Designing a minibinder against orotate phosphoribosyltransferase

The starting design is a 66-residue minibinder with three helices, and it lays the second across a largely hydrophobic surface of orotate phosphoribosyltransferase from Flavobacteriales. All structures and binding effects here are computed predictions rather than measurements.

Target sequence: MYKNIKMKLEGRKIVVNKSADQLVEMLKNPEDYKALMPDSLQNFEARDNGFKFSLKGMPEIALKIENVTNSEVVLKSASSSLDFELKGTMNPVSENQTEVQLLFEGKFNPFIKMMVEKPLQNFINSLSDNLEKI

Starting binder: DEEEIEEAFEMLEEMAEEMPSEEILEMLKFALFALYFSAPDGDGEAPRLRRLARIYEEALERYRNQ

Folding the sequences together gives this model.
Amino acid sequence: MYKNIKMKLEGRKIVVNKSADQLVEMLKNPEDYKALMPDSLQNFEARDNGFKFSLKGMPEIALKIENVTNSEVVLKSASSSLDFELKGTMNPVSENQTEVQLLFEGKFNPFIKMMVEKPLQNFINSLSDNLEKI
Amino acid sequence: DEEEIEEAFEMLEEMAEEMPSEEILEMLKFALFALYFSAPDGDGEAPRLRRLARIYEEALERYRNQ
């Protein structure tokens, strides 16, 4: 049995045309995460402090909203079997603009990490693109 | 590296076959989600995605029958 090892991924810094307060209000509301999902979204269900979704042809993924403050949002897996977090840092750069950077960290089986590392970087880049458009 | 990816699939197949657990199923679901993004356009590499989907489906069936 192999021990899980750490995996860290970073997105690029982007500028979102919303104030930090606007982002906080959006990201505290589980229903508002639907707009950030890829076009292949098949099902989306908001839950108390979280949401679950499935992409076309894929099993369901469930996330919980761990923390939302004026400086960061933290999402974690709703499953206790998965040890990862997706964090977004938020830094105001003007009255109506906020710099955001997505950060992913988790501990995974080495074989899983090898398989998912590059695809997850692509996911983070895609999510950054979607955030930049709001 | 193609050879390393093949080794990873072989190890995942072994893990899923011997005694699938909720932990292994959740890891496979996450990997399947991730592989969807194997290409920048979000469609992923179909052969690897299909192989992992089969591993997951077979593991799930074994888990339900335990």
């Amino acid at each position: 049995m192999y021990k899980n090892i750490k995996m860290k991924l970073e997105g690029r810094k982007i500028v979102v045309n919303k104030s930090a307060d606007q982002l906080v209000e959006m990201l505290k509301n589980p229903e508002d995460y639907k707009a950030l999902m890829p076009d292949s979204l098949q099902n989306f269900e908001a839950r108390d402090n979280g949401f679950k979704f499935s992409l076309k042809g894929m099993p369901e993924i469930a996330l919980k909203i761990e923390n939302v403050t004026n400086s960061e949002v933290v999402l974690k897996s709703a499953s206790s079997s998965l040890d990862f977090e997706l964090k977004g840092t938020m830094n105001p750069v003007s009255e109506n603009q906020t710099e955001v950077q997505l950060l992913f960290e988790g501990k995974f089986n080495p074989f899983i990490k090898m398989m998912v590392e590059k695809p997850l970087q692509n996911f983070i880049n895609s999510l950054s693109d979607n955030l930049e458009k709001i | 590296d193609e050879e390393e990816i093949e080794e990873a699939f072989e190890m995942l197949e072994e893990m899923a076959e011997e005694m699938p657990s909720e932990e292994i199923l959740e890891m496979l679901k996450f990997a399947l989600f991730a592989l969807y993004f194997s290409a920048p356009d979000g469609d992923g590499e179909a052969p690897r995605l299909r192989r992992l989907a089969r591993i997951y489906e077979e593991a799930l069936e074994r888990y339900r029958n335990q």

On binder helix 2, Phe30 sits among the target's Leu82, Phe84, Phe104, Phe108 and Leu120, while binder Phe33 and Phe37 both meet the target's Leu55 and Phe123. Helix 1 covers the target's Phe111, Ile112, Met114 and Met115, and helix 3 reaches its Met58 and Pro59. Each candidate adds binder mutations to the reference, meaning the best design so far, and is compared with it.

Would L32F + F37H + S38Y hurt how this binder sticks to the target? Yes, it is predicted to hurt a lot. Binder His37 lacks the phenylalanine's contacts with target Pro38 and Phe123 and its backbone hydrogen bond to target Asn122. The new binder Phe32 and Tyr38 touch more of the target, which apparently cannot compensate, though any of the three mutations may contribute.

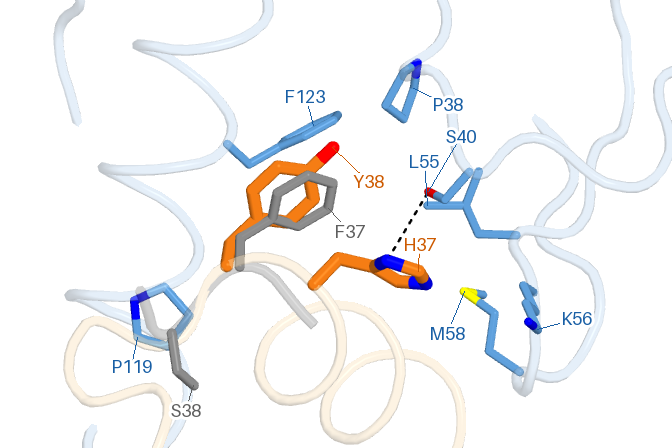
F37H + S38Y near target Pro38, Leu55 and Phe123, with old side chains gray, new ones orange and target residues blue. These views use one predicted model apiece and draw its polar contacts as dashes; some don't hold up in repeat predictions, and the text doesn't count them.

Does M27Q + Y36F strengthen the binder's hold? Yes, predicted binding is stronger. Binder Gln27 stays against target Ile112, reaches Phe108, and hydrogen bonds to the target's Asn4 and Asn109 backbone, partners that plausibly suit an amide better than methionine. Binder Phe36 gives up a hydrogen bond to target Ser40 but keeps its hydrophobic neighbors. Neither mutation is tested alone, and both carry forward in the new reference.

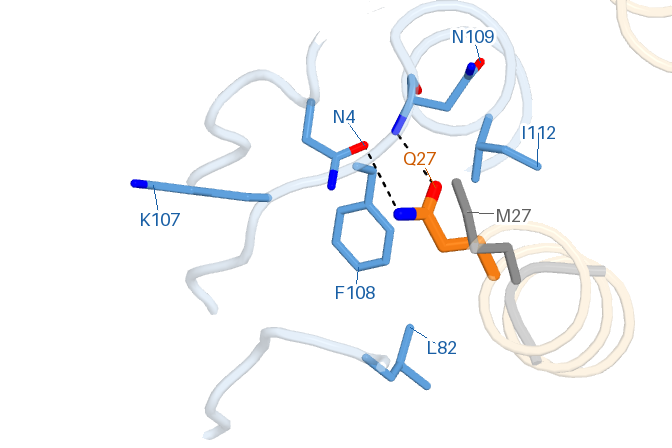
M27Q among target Asn4, Phe108, Asn109 and Ile112.

If you tried I5Y + E23T + F37K, what would you anticipate for binding? A predicted decline. Binder Thr23 loses the glutamate's hydrogen bond to target Asn4. Binder Lys37 still reaches target Pro38 and Phe123, but brings a charge to a nonpolar patch. Either cost could outweigh binder Tyr5's added contact with target Met115.

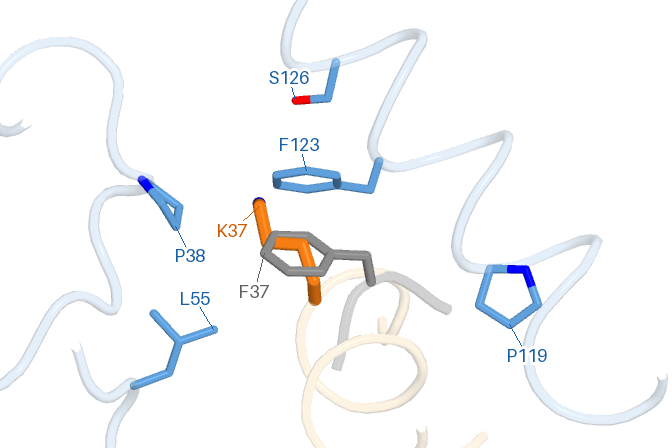
F37K beside target Pro38, Leu55 and Phe123.

Would M15Q + F36Y hurt binding? Yes, it is expected to. Binder Gln15 gains a hydrogen bond to target Asn109, which methionine only grazed, and binder Tyr36 meets target Leu55 and Met58 just as phenylalanine does. The contacts do not explain the decline, although the restored hydroxyl comes without its earlier bond to target Ser40.

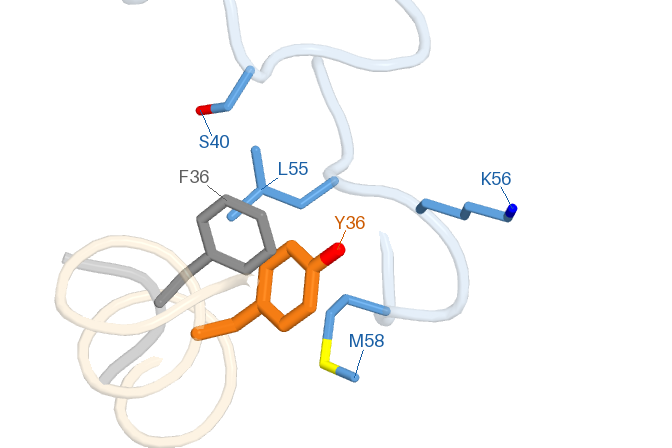
F36Y beside target Ser40, Leu55 and Met58.

Does Q27I + A34F + Y56W tighten the binder's grip? No, modelled binding gets much weaker. Binder Ile27 keeps target Ile112 but cannot form glutamine's side-chain hydrogen bonds. Binder Phe34 puts a large ring against target Pro119, Leu120 and Phe123, possibly crowding a place that held alanine. Binder Trp56, like the tyrosine, rests on target Pro59.

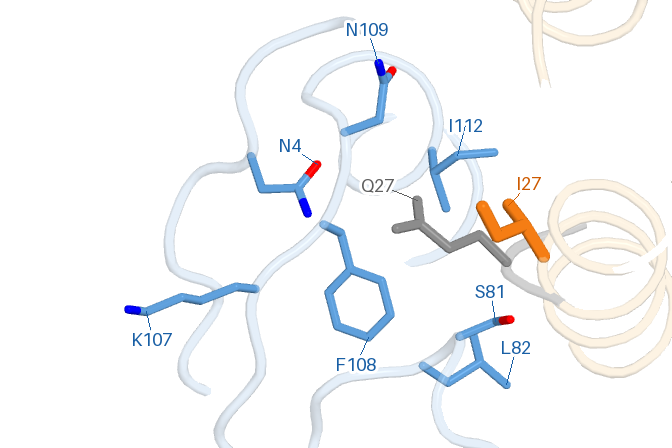
Q27I near target Asn4, Asn109 and Ile112.

What would you expect from E26A + F33M + F37P? A decline in computed binding. Binder Met33 loses target Leu55, and binder Pro37 touches that leucine in place of target Pro38 and Phe123. Removing two rings probably leaves the surface less well filled, and proline may disturb the helix. Binder Ala26 trades target Ser79 for Leu82.

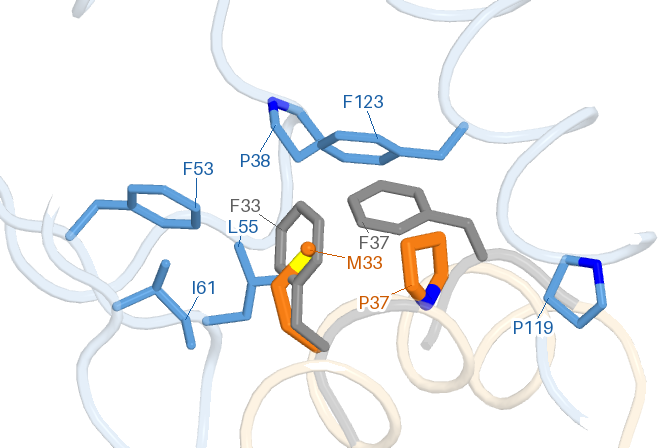
F33M + F37P with target Pro38, Phe53, Leu55 and Phe123.

Would E26K + L32F + L49V loosen the binder's hold? Yes, that is the prediction. Binder Lys26 hydrogen bonds to target Ser79 but leaves Ser81, binder Phe32 shifts from target Pro59 to Met58, and the shorter binder Val49 has no stable contact. Binder Phe33 also loses target Phe123, suggesting that helix 2 sits less snugly.

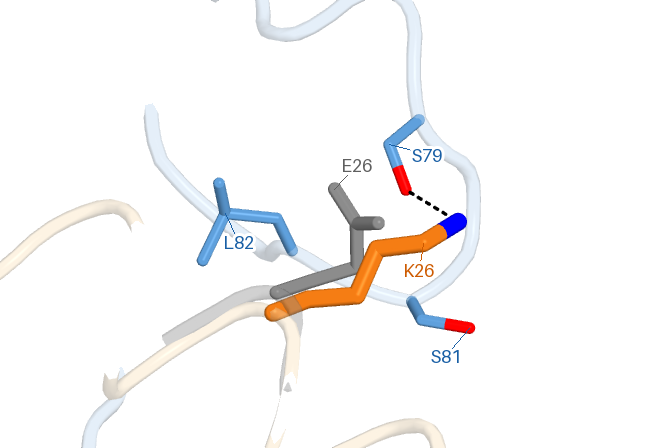
E26K beside target Ser79, Ser81 and Leu82.

Does I5H + L12A + Q27Y strengthen binding? No, it is predicted to weaken sharply. Binder Leu12 covers target Phe111, Ile112 and Met115, whereas alanine only brushes the last, and binder His5 hardly reaches target Met114. Binder Tyr27 bonds to the target's Lys107 backbone in place of Asn4 and Asn109. Both helices therefore seem to lose support.

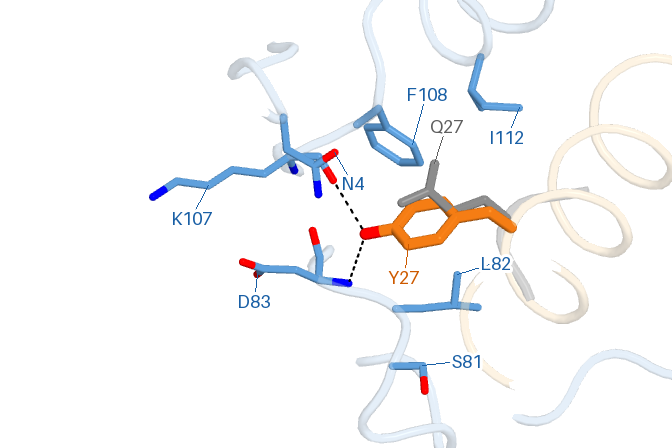
Q27Y among target Asn4, Leu82, Lys107 and Phe108.

If you tried F30Y + L32Y, how would binding respond? With a predicted decline. Binder Tyr30 leaves target Phe104, Phe108 and Leu120 for Ile61 and Leu63, perhaps because a hydroxyl is costly to bury in the original hydrophobic pocket. Binder Tyr32 also changes partners, from target Pro59 to Leu55 and Met58, so the cause may be shared.

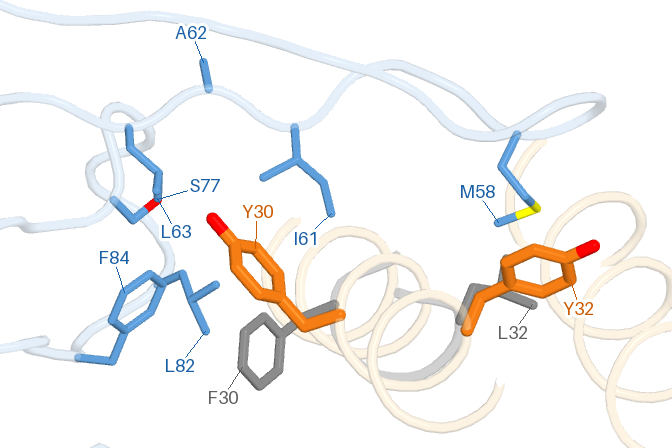
F30Y + L32Y near target Met58, Ile61, Leu63 and Phe84.

Would K29S + P40E hurt how the binder sticks? No, no real effect is predicted. Binder Ser29 touches target Pro59 as lysine does, and binder position 40, in a loop, makes no lasting contact with either side chain. Lysine's length and charge appear dispensable here, and the reference stays unchanged.

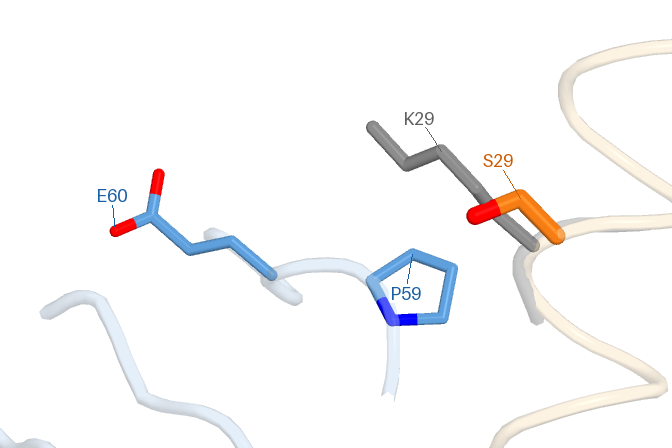
K29S beside target Pro59 and Glu60.

Does I24E + Q27H + L35F improve the hold on the target? No, computed binding gets far weaker. Binder Glu24 loses isoleucine's contact with target Asn109, and binder His27 bonds to the target's Ser81 backbone instead of Asn4 and Asn109. Binder Phe35 keeps leucine's partners. Polarity alone may not be enough at position 27.

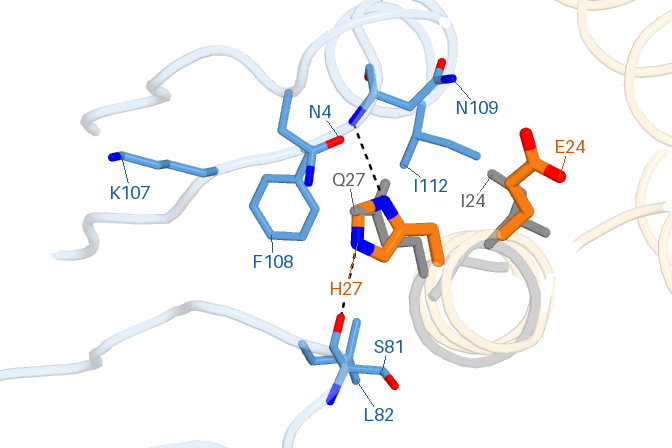
I24E + Q27H near target Asn4, Ser81 and Asn109.

What outcome would you anticipate from M11I + L49F? Essentially no change in predicted binding. Binder Ile11 meets target Tyr2 and Phe111 as methionine does, and binder Phe49 turns a glancing contact with target Met58 into a fuller one. These hydrophobic swaps seem tolerated, but neither is carried forward.

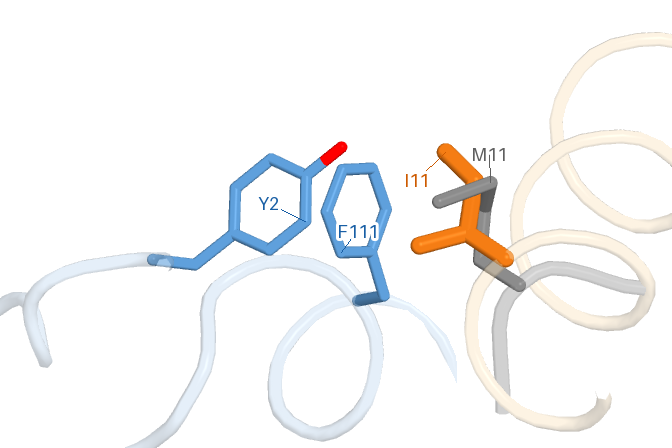
M11I beside target Tyr2 and Phe111.

Would A8E + Q27S + F30Y harm binding? Yes, the predicted harm is large. Binder Ser27, probably too short, makes neither of glutamine's hydrogen bonds. Binder Tyr30 again leaves target Phe104, Phe108 and Leu120, and the charged binder Glu8 loses alanine's contact with target Phe111. Three sites change at once, so none can be singled out.

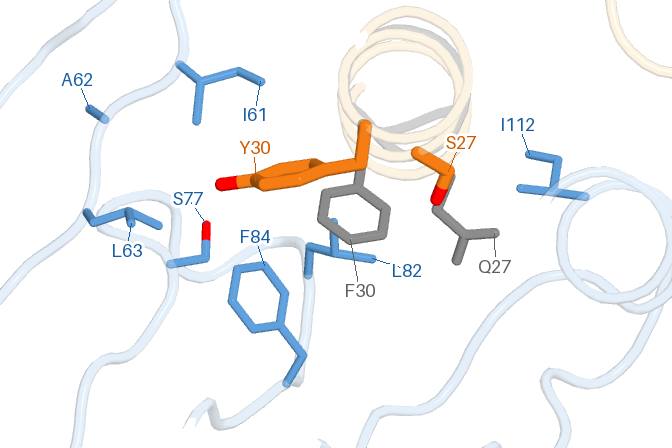
Q27S + F30Y with target Ile61, Leu82, Phe84 and Ile112.

Does D1S + E26A + K29S strengthen the binder's hold? No, modelled binding stays roughly where it was. Binder position 1 remains off the interface, binder Ser29 keeps target Pro59, and binder Ala26 again exchanges target Ser79 for Leu82. This suggests that the earlier decline with E26A owes more to F33M + F37P.

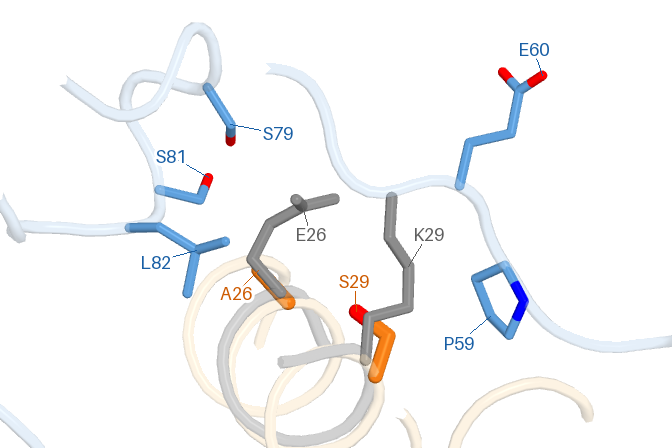
E26A + K29S near target Pro59, Ser79, Ser81 and Leu82.

If you tried A31L + L35F, what would you expect? A steep predicted decline. Binder Leu31 meets target Met115 and Val116 where alanine met Ile112, and binder Phe35 loses target Pro119. Binder Ile5, Ile24 and Leu28 lose contacts too. The extra bulk may wedge the surfaces apart, even though it is hydrophobic.

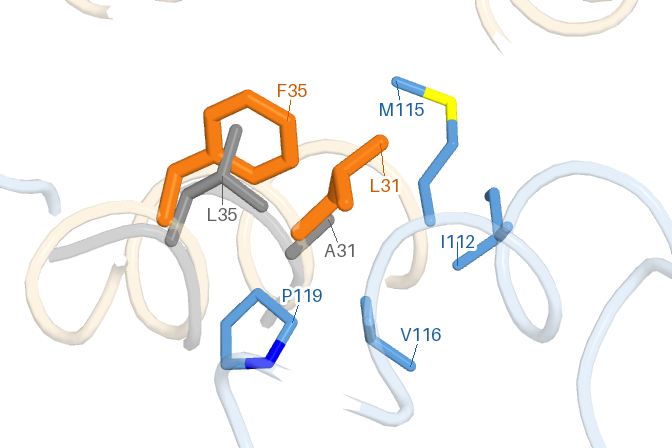
A31L + L35F against target Ile112, Met115, Val116 and Pro119.

Would E4M + L32R hurt binding? No, the prediction shows little difference. Binder Met4 keeps the contact with target Met114, and binder Arg32 the one with target Pro59. Arginine's hydrocarbon stem may stand in for leucine while its charge stays in water.

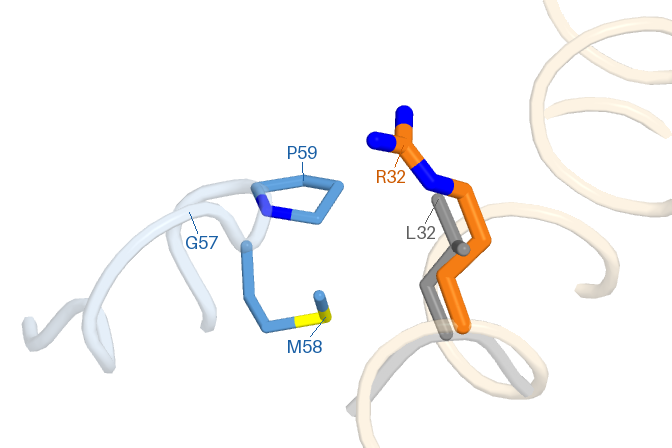
L32R beside target Gly57, Met58 and Pro59.

Does M11Y + E23H + Q27T make the binder hold on better? No, binding is predicted to weaken. Binder Tyr11 gains a hydrogen bond to target Asn109, and binder His23 bonds to the target's Ser81 backbone rather than Asn4. Binder Thr27 retains only target Ile112. The new bonds apparently do not replace those of glutamate and glutamine.

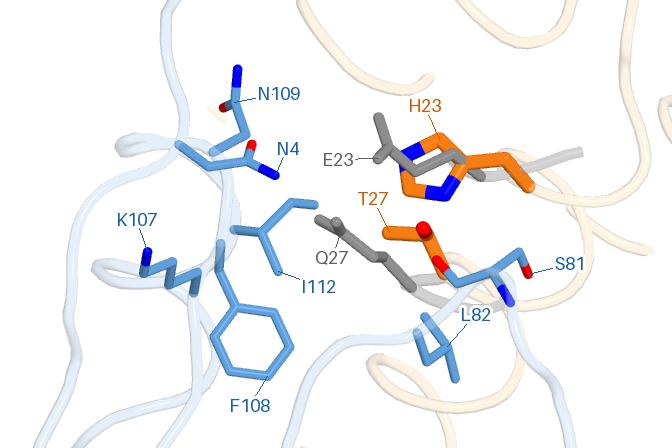
E23H + Q27T near target Asn4, Ser81, Asn109 and Ile112.

What would you anticipate from F30Y + L32K? A large predicted decline. In the reference, binder Phe30 fills its hydrophobic pocket and binder Leu32 touches target Pro59, but this candidate cannot be placed reliably, so its contacts are unknown. The result fits the other F30Y candidates without clearing the lysine.

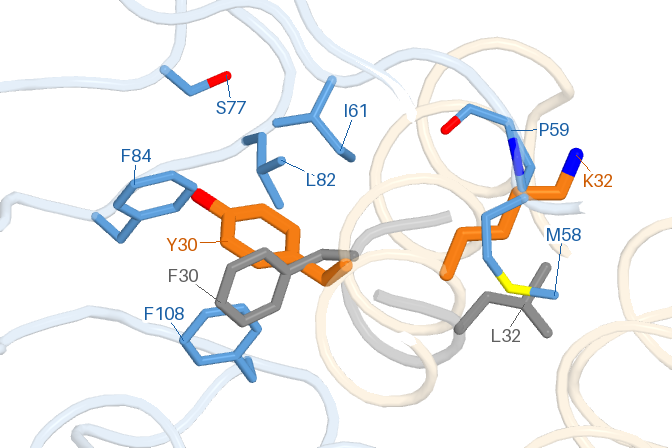
F30Y + L32K laid onto the reference's pose, near target Pro59, Leu82, Phe84 and Phe108.

Would L28M + G44I + L52M hurt how the binder sticks? No, it is actually predicted to help. Binder Met28 touches target Ile112 more lightly than leucine does, binder Ile44 newly skims target Lys56 from a loop, and binder Met52 loses a faint contact with target Met115. These contacts do not explain the gain. Helix 1 may settle differently, since its Ile5, Ala8 and Met15 gain target Met115, Met114 and Tyr2 respectively, while its Leu12 loses target Met115. All three mutations are kept.

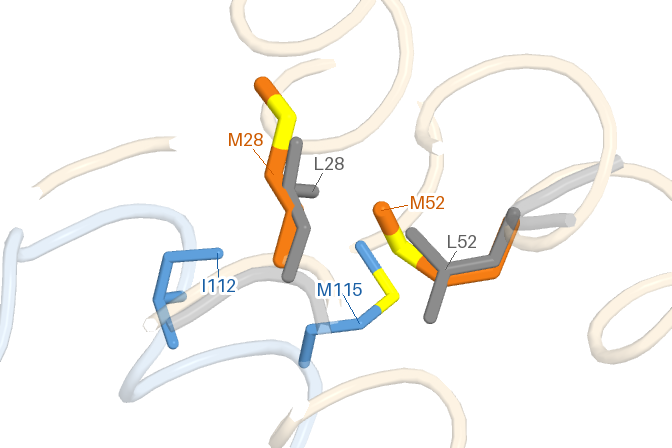
L28M + L52M near target Ile112 and Met115.

The best design overall carries M27Q + L28M + Y36F + G44I + L52M. It is predicted to bind far better than the start, and its interface is modelled with confidence.

Final binder: DEEEIEEAFEMLEEMAEEMPSEEILEQMKFALFALFFSAPDGDIEAPRLRRMARIYEEALERYRNQ

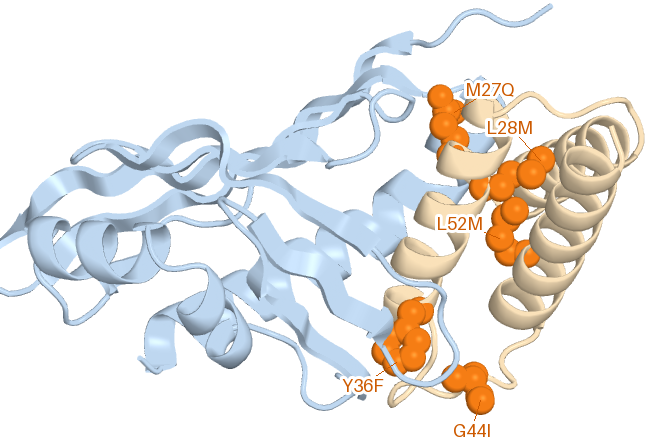
The whole final complex, with the target pale blue, the binder pale orange and side chains that differ from the start as orange spheres.

The predictions favor an aromatic core on binder helix 2: Phe30 in the pocket around target Phe84, Phe104 and Phe108, and Phe33 and Phe37 against target Leu55 and Phe123, with binder Phe36 alongside. Next to this core, they favor binder Gln27, bonded to the target's Asn4 and Asn109 backbone, and binder Glu23, also bonded to that Asn4. Every candidate that replaces Gln27 fares worse, though always with other mutations present. Nonpolar side chains at binder positions 5, 8 and 12 cover the target helix from Phe111 to Met115. Binder Met28, Ile44 and Met52 are favored as a group, for unclear reasons.

The same predictions argue against tyrosine at binder position 30, losing the phenylalanine at 37, aromatic rings at 32, and added bulk at 31, 34 or 35, although each lesson comes from combined mutations. Binder positions 1, 4, 11, 26, 29, 40 and 49 each accept at least one substitution with little predicted effect, so they offer the most room for variation.